# Substitutions in a nanobody directed at ribonuclease H

The target is ribonuclease H from Buchnera aphidicola subsp. Baizongia pistaciae.

Target sequence: MLKTIKIFSDGSCLGNPGPGGYSFIIQHLEYENISSSGFYLTTNNRMELMGIIVATESLKQPCCITISTDSQYVQKGILYWIKNWKTKGWKTSRKTYVKNVDLWLRLEKSLNLHQVTWKWIKSHSGNKKNEQCDHLARESAKFPTLKDFGYIL

Starting nanobody, numbered sequentially along the chain: QVQLVESGGGLVQAGGSLRLSCAASGFTFSAVYMGWYRQAPGKQRELVAAINDGGIKMYADFVEGRFTISRGNAKNTVYLQMNSLSVEDTAVYYCATARPVSPDKFEEYWGQGTQVTVSS

All structures and binding outcomes here are computed predictions, not measurements.

Step 1. The starting design, the first template, receives N to M at position 52, M to V at 58 and F to S at 106. N52 hydrogen-bonds to the backbone of target I78, M58 lies against target Q75, L79, W118 and W120, and F106 meets target Y80 and W81. In the prediction, these substitutions appear to compromise binding severely. No reliable pose emerges, perhaps because two patches are disturbed together, and the template stands.

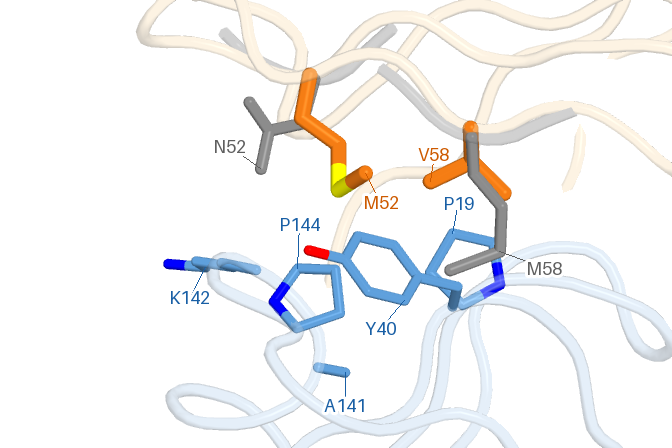
M58V and N52M near target P19, Y40, A141, K142 and P144, with the old binder overlaid on the new pose (old side chains gray, new orange, target blue). Only one of the repeated predictions is pictured each time, with dashes for its possible hydrogen bonds; the text follows the consensus of the predictions, so the two can differ.

Step 2. The substitutions are Y to F at position 33, D to Q at 53 and P to S at 100. Y33 touches target Y80, D53 forms a salt bridge with target K83, and P100 grazes target N84. Per the model, affinity probably falls sharply. The binder cannot be placed with confidence, so the lost charge pair is only one candidate cause. The set is dropped.

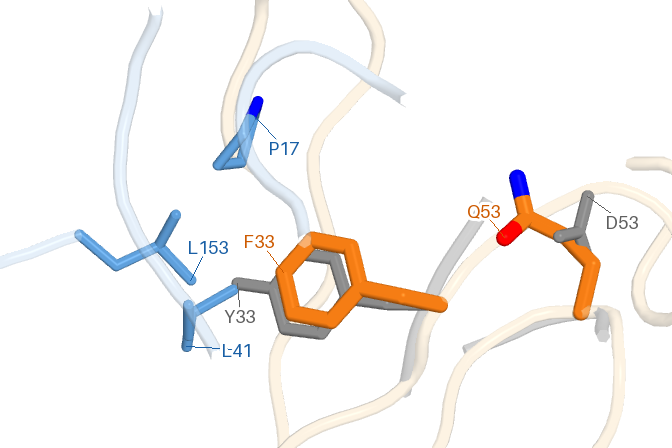
Y33F and D53Q near target P17, L41 and L153, with the old binder overlaid.

Step 3. This step makes I to M at position 56, Y to I at 59 and F to N at 106. I56 brushes target I78 and W118, Y59 touches target T117 and pairs with the adjoining backbone, and F106 meets target Y80 and W81. Introducing them is predicted to lower binding greatly, and the template stays. I59 preserves the backbone pairing but loses target T117, while N106 holds target Y80 but loses W81. Removing two aromatic rings plausibly costs more than new contacts, such as M56 with target W118, repay.

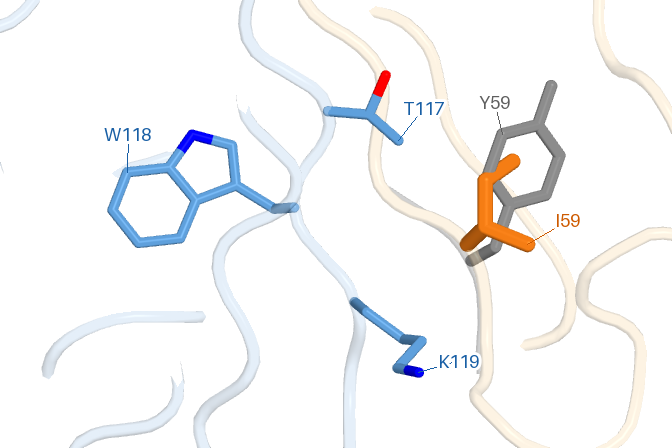
Y59I beside target T117, W118 and K119.

Step 4. I to T at position 56 accompanies P to G at 103 and F to Y at 106. I56 skims target I78 and W118, P103 rests on target T92, and F106 on target Y80 and W81. The computed outlook is strongly negative, and nothing is kept. With no dependable pose, a CDR3 loop loosened by glycine remains a conjecture.

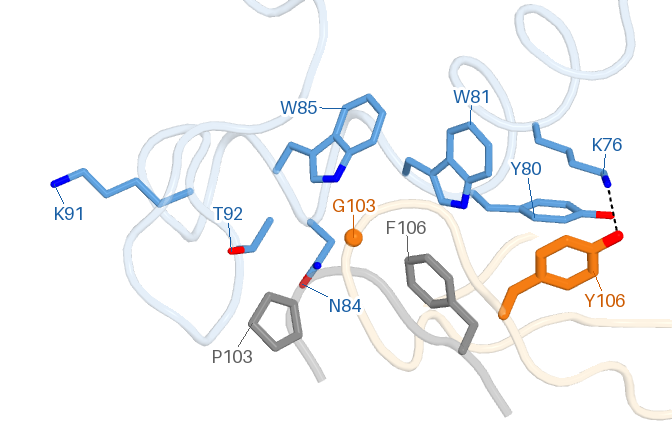
F106Y and P103G with target K76, Y80, W81, N84, W85, K91 and T92.

Step 5. The template takes A to V at position 50, D to W at 104 and E to V at 108, where the old residues contact target L79, T92 and Y80 respectively. Once these are introduced, the nanobody is predicted to bind far more weakly, and they are discarded. Its placement is uncertain, though valine at 50 might crowd target L79.

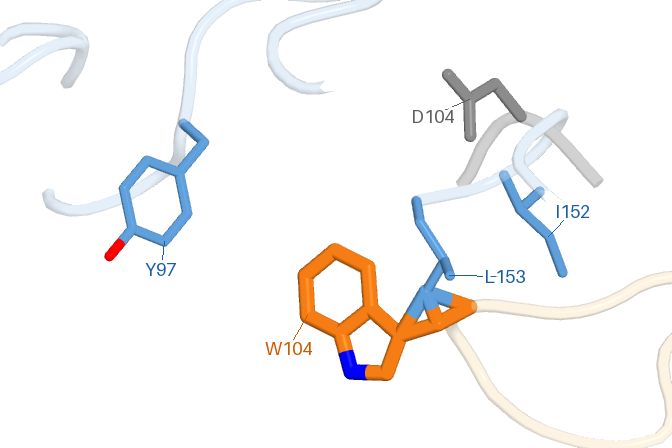
D104W near target Y97, I152 and L153, with the old binder overlaid.

Step 6. CDR3 receives P to V at position 100, P to A at 103, D to Y at 104 and F to Y at 106. P100 grazes target N84, P103 and D104 touch target T92, and F106 meets target Y80 and W81. In the calculation, the set appears to boost binding greatly, and the variant becomes the template. V100 settles against target N84, and A103 makes a backbone hydrogen bond to target W85. Y104 lies against target W85 and T92 and bonds to the K99 backbone, while Y106 bonds to target K76. Removing the prolines may let the loop fit this aromatic surface, but no substitution earns the credit alone.

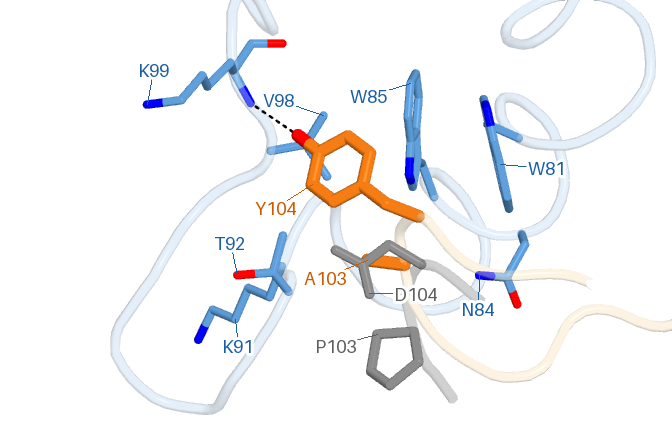
P103A and D104Y with target W81, N84, W85, K91, T92, V98 and K99.

Step 7. A to G at position 103 removes the methyl group from a residue touching target T92 and bonded to W85. Per the model, this probably lowers affinity, although the result is uncertain, and alanine stays. The backbone bond survives, but the T92 contact goes, as does the bond from binder Y106 to target K76. Lost packing and added flexibility could both contribute.

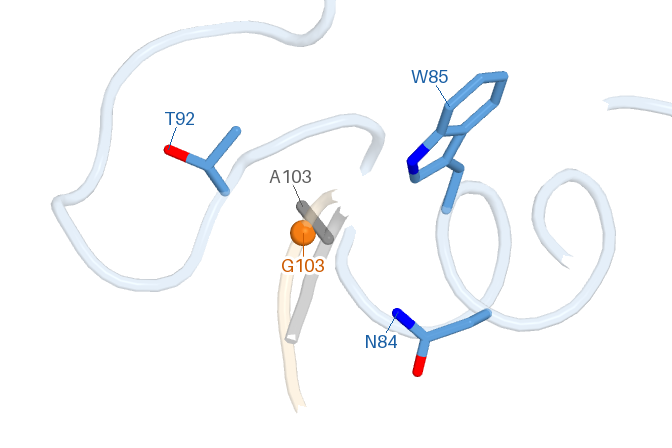
A103G beside target N84, W85 and T92.

Step 8. The substitutions are Y to A at position 33, D to A at 53 and K to L at 57. Y33 hydrogen-bonds to target Y80, D53 pairs with target K83, and K57 bonds through its backbone to target W118. Introducing them is expected to leave binding about the same, and the template is retained. Both alanines still touch their partners, L57 keeps the backbone bond, and binder Y37 now bonds to target Y80. The salt bridge seems dispensable here.

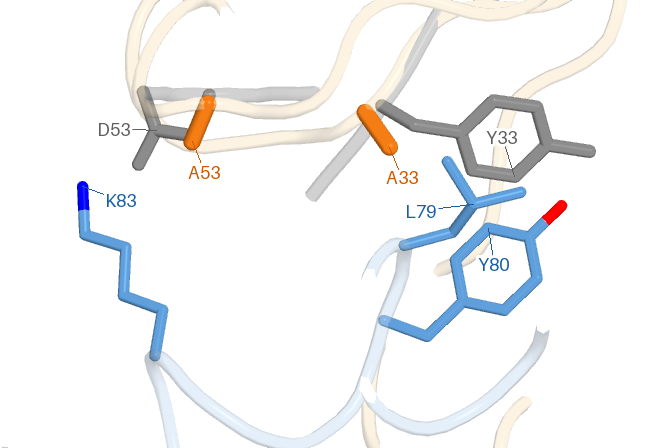
Y33A and D53A beside target L79, Y80 and K83.

Step 9. Y to L at position 33 joins M to S at 58, Y to I at 104 and K to V at 105. Y33 contacts target Y80, M58 the target patch around L79 and W118, and Y104 target W85, T92 and K99; K105 only brushes target W81. The predicted outlook is strongly negative, and the set is rejected. No pose is trustworthy, but serine would plausibly cover the hydrophobic patch poorly.

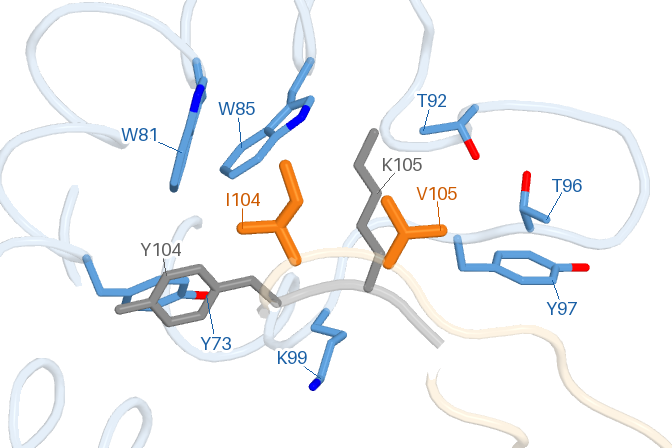
Y104I and K105V near target Y73, W81, W85, T92, T96, Y97 and K99, with the old binder overlaid.

Step 10. E to R at position 108 reverses the charge of a residue hydrogen-bonded to target Y80. With arginine in place, the modelled binder becomes slightly tighter and serves as the new template. R108 also bonds to Y80, while binder Y106 loses its bond to target K76, so the contacts do not explain the gain.

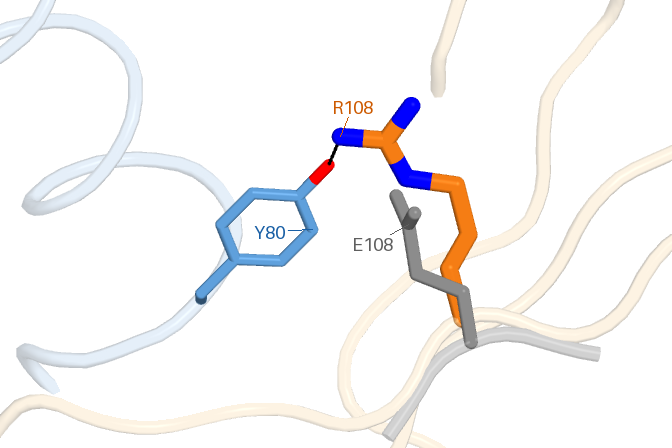
E108R beside target Y80.

Step 11. This step makes Y to A at position 33, N to S at 52 and K to D at 105. Y33 bonds to target Y80, N52 bonds to the backbone of target I78, and K105 skims target W81. Predicted binding appears to rise slightly, and all three are carried forward. Both hydrogen bonds go, yet A33 and S52 touch target Y80 and L79, and binder I56 closes against target I78. Smaller side chains may let the target helix sit more snugly.

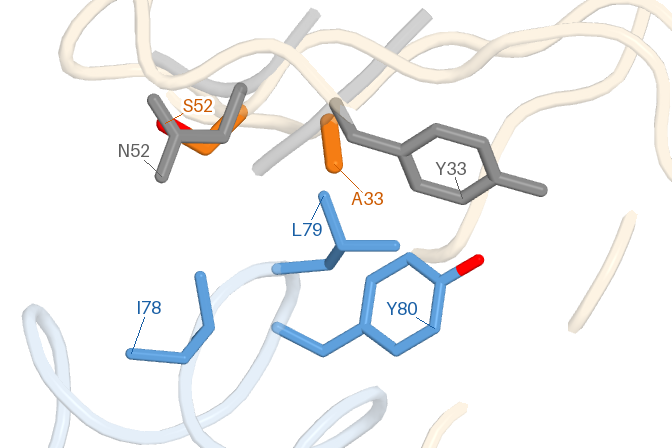
Y33A and N52S beside target I78, L79 and Y80.

Step 12. Three starting residues return through A to Y at position 33, Y to D at 104 and R to E at 108. A33 and R108 contact target Y80, while Y104 spans target W81, W85, V98 and K99. Per the model, affinity probably drops steeply, and the template stands. Y33 regains its bond to Y80, but E108 scarcely reaches that residue, D104 finds no stable partner, and binder A103 loses its bond to target W85. A loosened CDR3 is the likely cause.

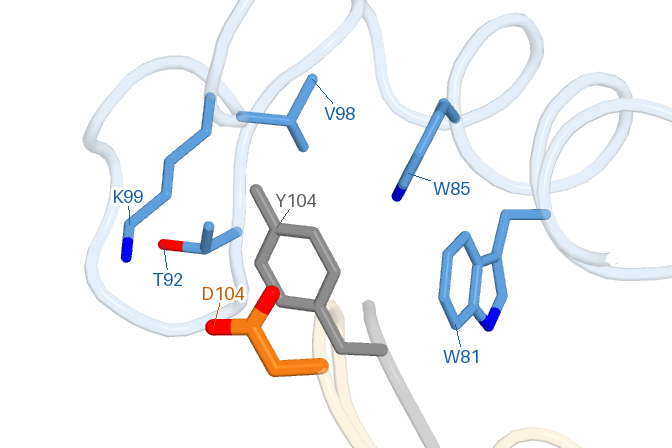
Y104D with target W81, W85, T92, V98 and K99.

Step 13. The template takes S to T at position 52, A to G at 103 and Y to E at 104. S52 touches target L79, A103 target W85 and T92, and Y104 target W81, W85, V98 and K99. Introducing these is predicted to leave binding essentially intact, and they are not adopted. T52 keeps L79, G103 keeps the bond to W85, and E104 lies against W81 with a backbone hydrogen bond. Tyrosine at 104 thus seems replaceable in this combination, perhaps because glutamate reaches farther than aspartate.

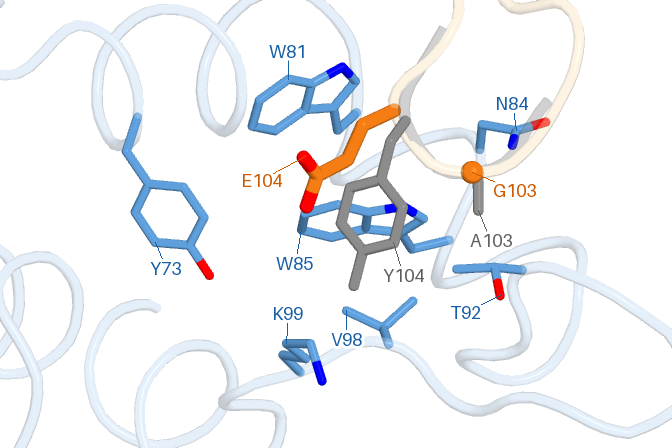
Y104E and A103G with target Y73, W81, N84, W85, T92, V98 and K99.

Step 14. M to N at position 58 accompanies V to I at 100 and A to Y at 103. M58 covers target Q75, L79, W118 and W120, V100 meets target Y80 and N84, and A103 adjoins target W85 and T92. The modelled outlook is very unfavorable, and the template is unchanged. No pose is well defined; polarity at 58 and bulk at 103 are both plausible causes.

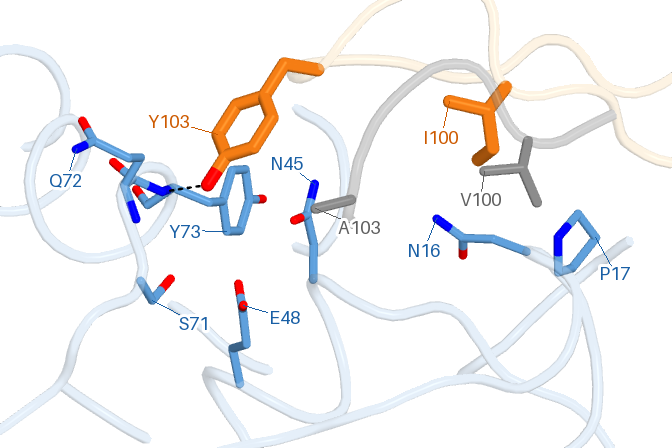
A103Y and V100I near target N16, P17, N45, E48, S71, Q72 and Y73, with the old binder overlaid.

Step 15. A to E at position 31 alters a CDR1 residue with no lasting target contact. Once it is introduced, the binder is predicted to be neither tighter nor weaker, and alanine stays. Binder Y37 gains a bond to target Y80, but E31 finds no partner, which suggests that it lies outside the interface.

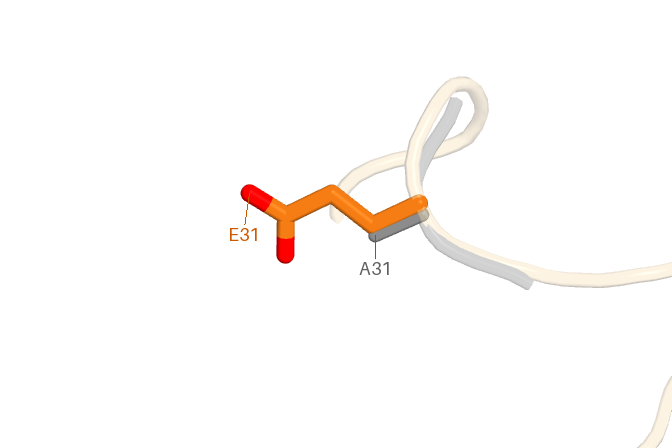
A31E, with no target residue near enough to draw.

Step 16. The substitutions are A to Y at position 103, Y to V at 104 and R to I at 108. The old residues hydrogen-bond to target W85, K99 and Y80 respectively. Computed binding appears to suffer badly, and the set is dropped. The pose is unreliable, but the valine and isoleucine side chains cannot hydrogen-bond, and tyrosine may be too large for position 103.

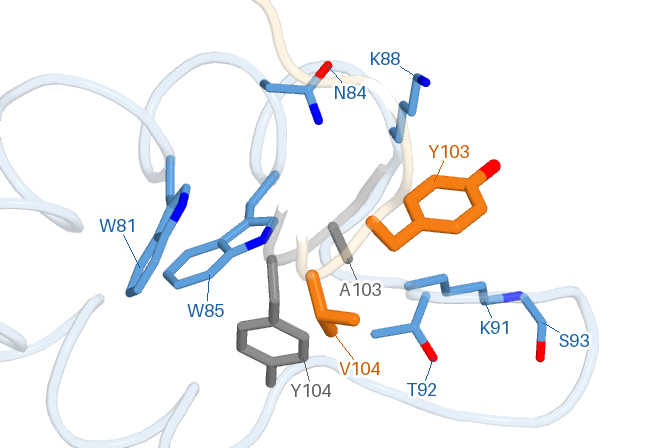
A103Y and Y104V with target W81, N84, W85, K88, K91, T92 and S93.

Step 17. This step combines A to M at position 33, A to K at 50, M to V at 58 and Y to F at 104. A33 touches target Y80, A50 and M58 share target L79, and Y104 bonds to the backbone of target K99. Per the model, affinity probably falls a long way, so the template holds. No convincing pose results. A charge beside L79 or shorter reach at 58 could be responsible.

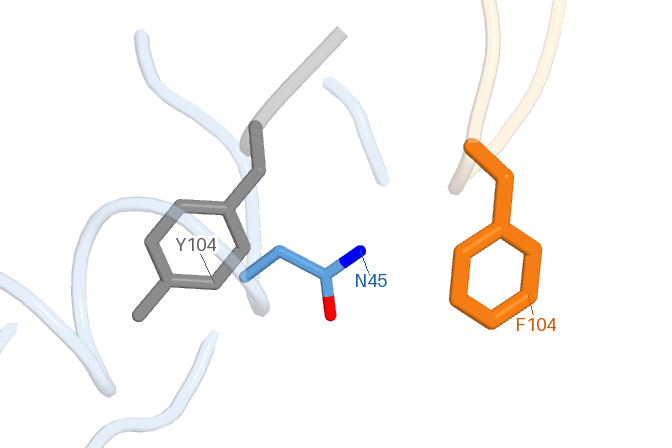
Y104F near target N45, with the old binder overlaid.

Step 18. A to I at position 103 enlarges the residue that touches target T92 and bonds to W85. Introducing it is predicted to lower binding greatly, and it is rejected. I103 keeps the bond and presses against target W85, T92 and V98, but binder V100 loses target N84 and binder Y104 loses target W81. The branched side chain seems to gain its contacts by displacing its neighbors.

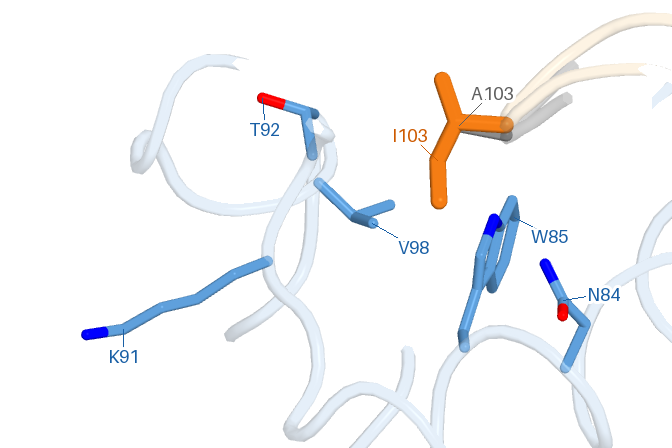
A103I with target N84, W85, K91, T92 and V98.

Step 19. The template receives D to A at position 53, K to L at 57 and R to L at 99. D53 forms the salt bridge with target K83, K57 pairs with the backbone of target W118, and R99 has no persistent partner. In the prediction, binding appears to improve slightly, and the set is kept. A53 still touches K83, L57 retains the pairing, and L99 stays unengaged, leaving the gain unexplained. The first two substitutions also occur in the neutral step 8, but on another template, so position 99 is not isolated.

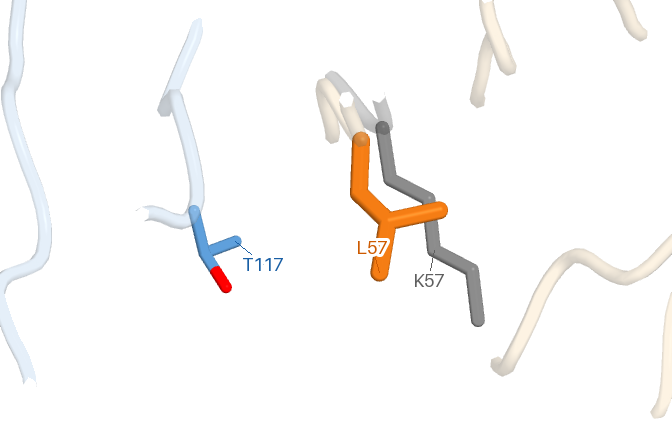
K57L beside target T117.

The best design, which carries the substitutions of steps 6, 10, 11 and 19, has a confidently modelled interface and is predicted to bind far better than the start.

Final sequence: QVQLVESGGGLVQAGGSLRLSCAASGFTFSAVAMGWYRQAPGKQRELVAAISAGGILMYADFVEGRFTISRGNAKNTVYLQMNSLSVEDTAVYYCATALVVSAYDYERYWGQGTQVTVSS

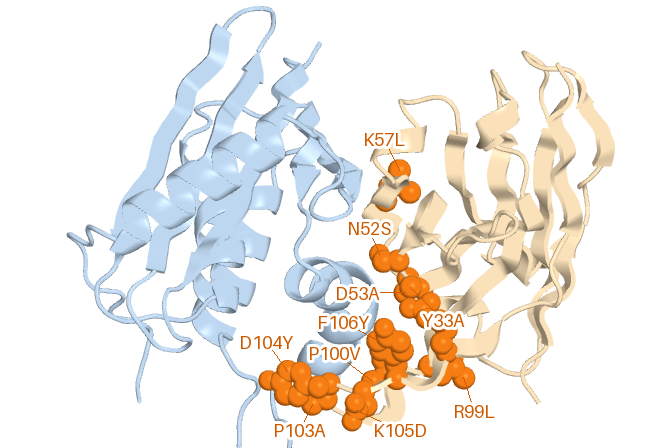
The final complex, with the target pale blue, the binder pale orange and side chains that differ from the start as orange spheres.

The predictions favor a binder that covers the target's helical surface from Q75 to W85 and pairs with its strand at W118 and W120. Binder positions 57, 59 and 61 supply that pairing through their backbones, and 57 accepts lysine or leucine. M58 bridges helix and strand and is best left long and hydrophobic: every variant with valine, serine or asparagine there lacks a reliable pose, although each carries other substitutions. Small residues at binder positions 33, 50 and 52 suit target L79 and Y80, and the salt bridge to target K83 appears unnecessary.

In CDR3, the predictions favor V100, A103, Y104 and Y106 as a group, with arginine slightly preferred to glutamate at 108. The clearest evidence concerns position 103, where glycine is probably worse than alanine and isoleucine far worse. Position 104 seems to need a side chain that reaches the target's tryptophans, as tyrosine does and glutamate can in one combination. The predictions argue against bulk at 103 and, less directly, against enlarging 50, returning aspartate to 104 or removing the aromatic rings at 59 and 106.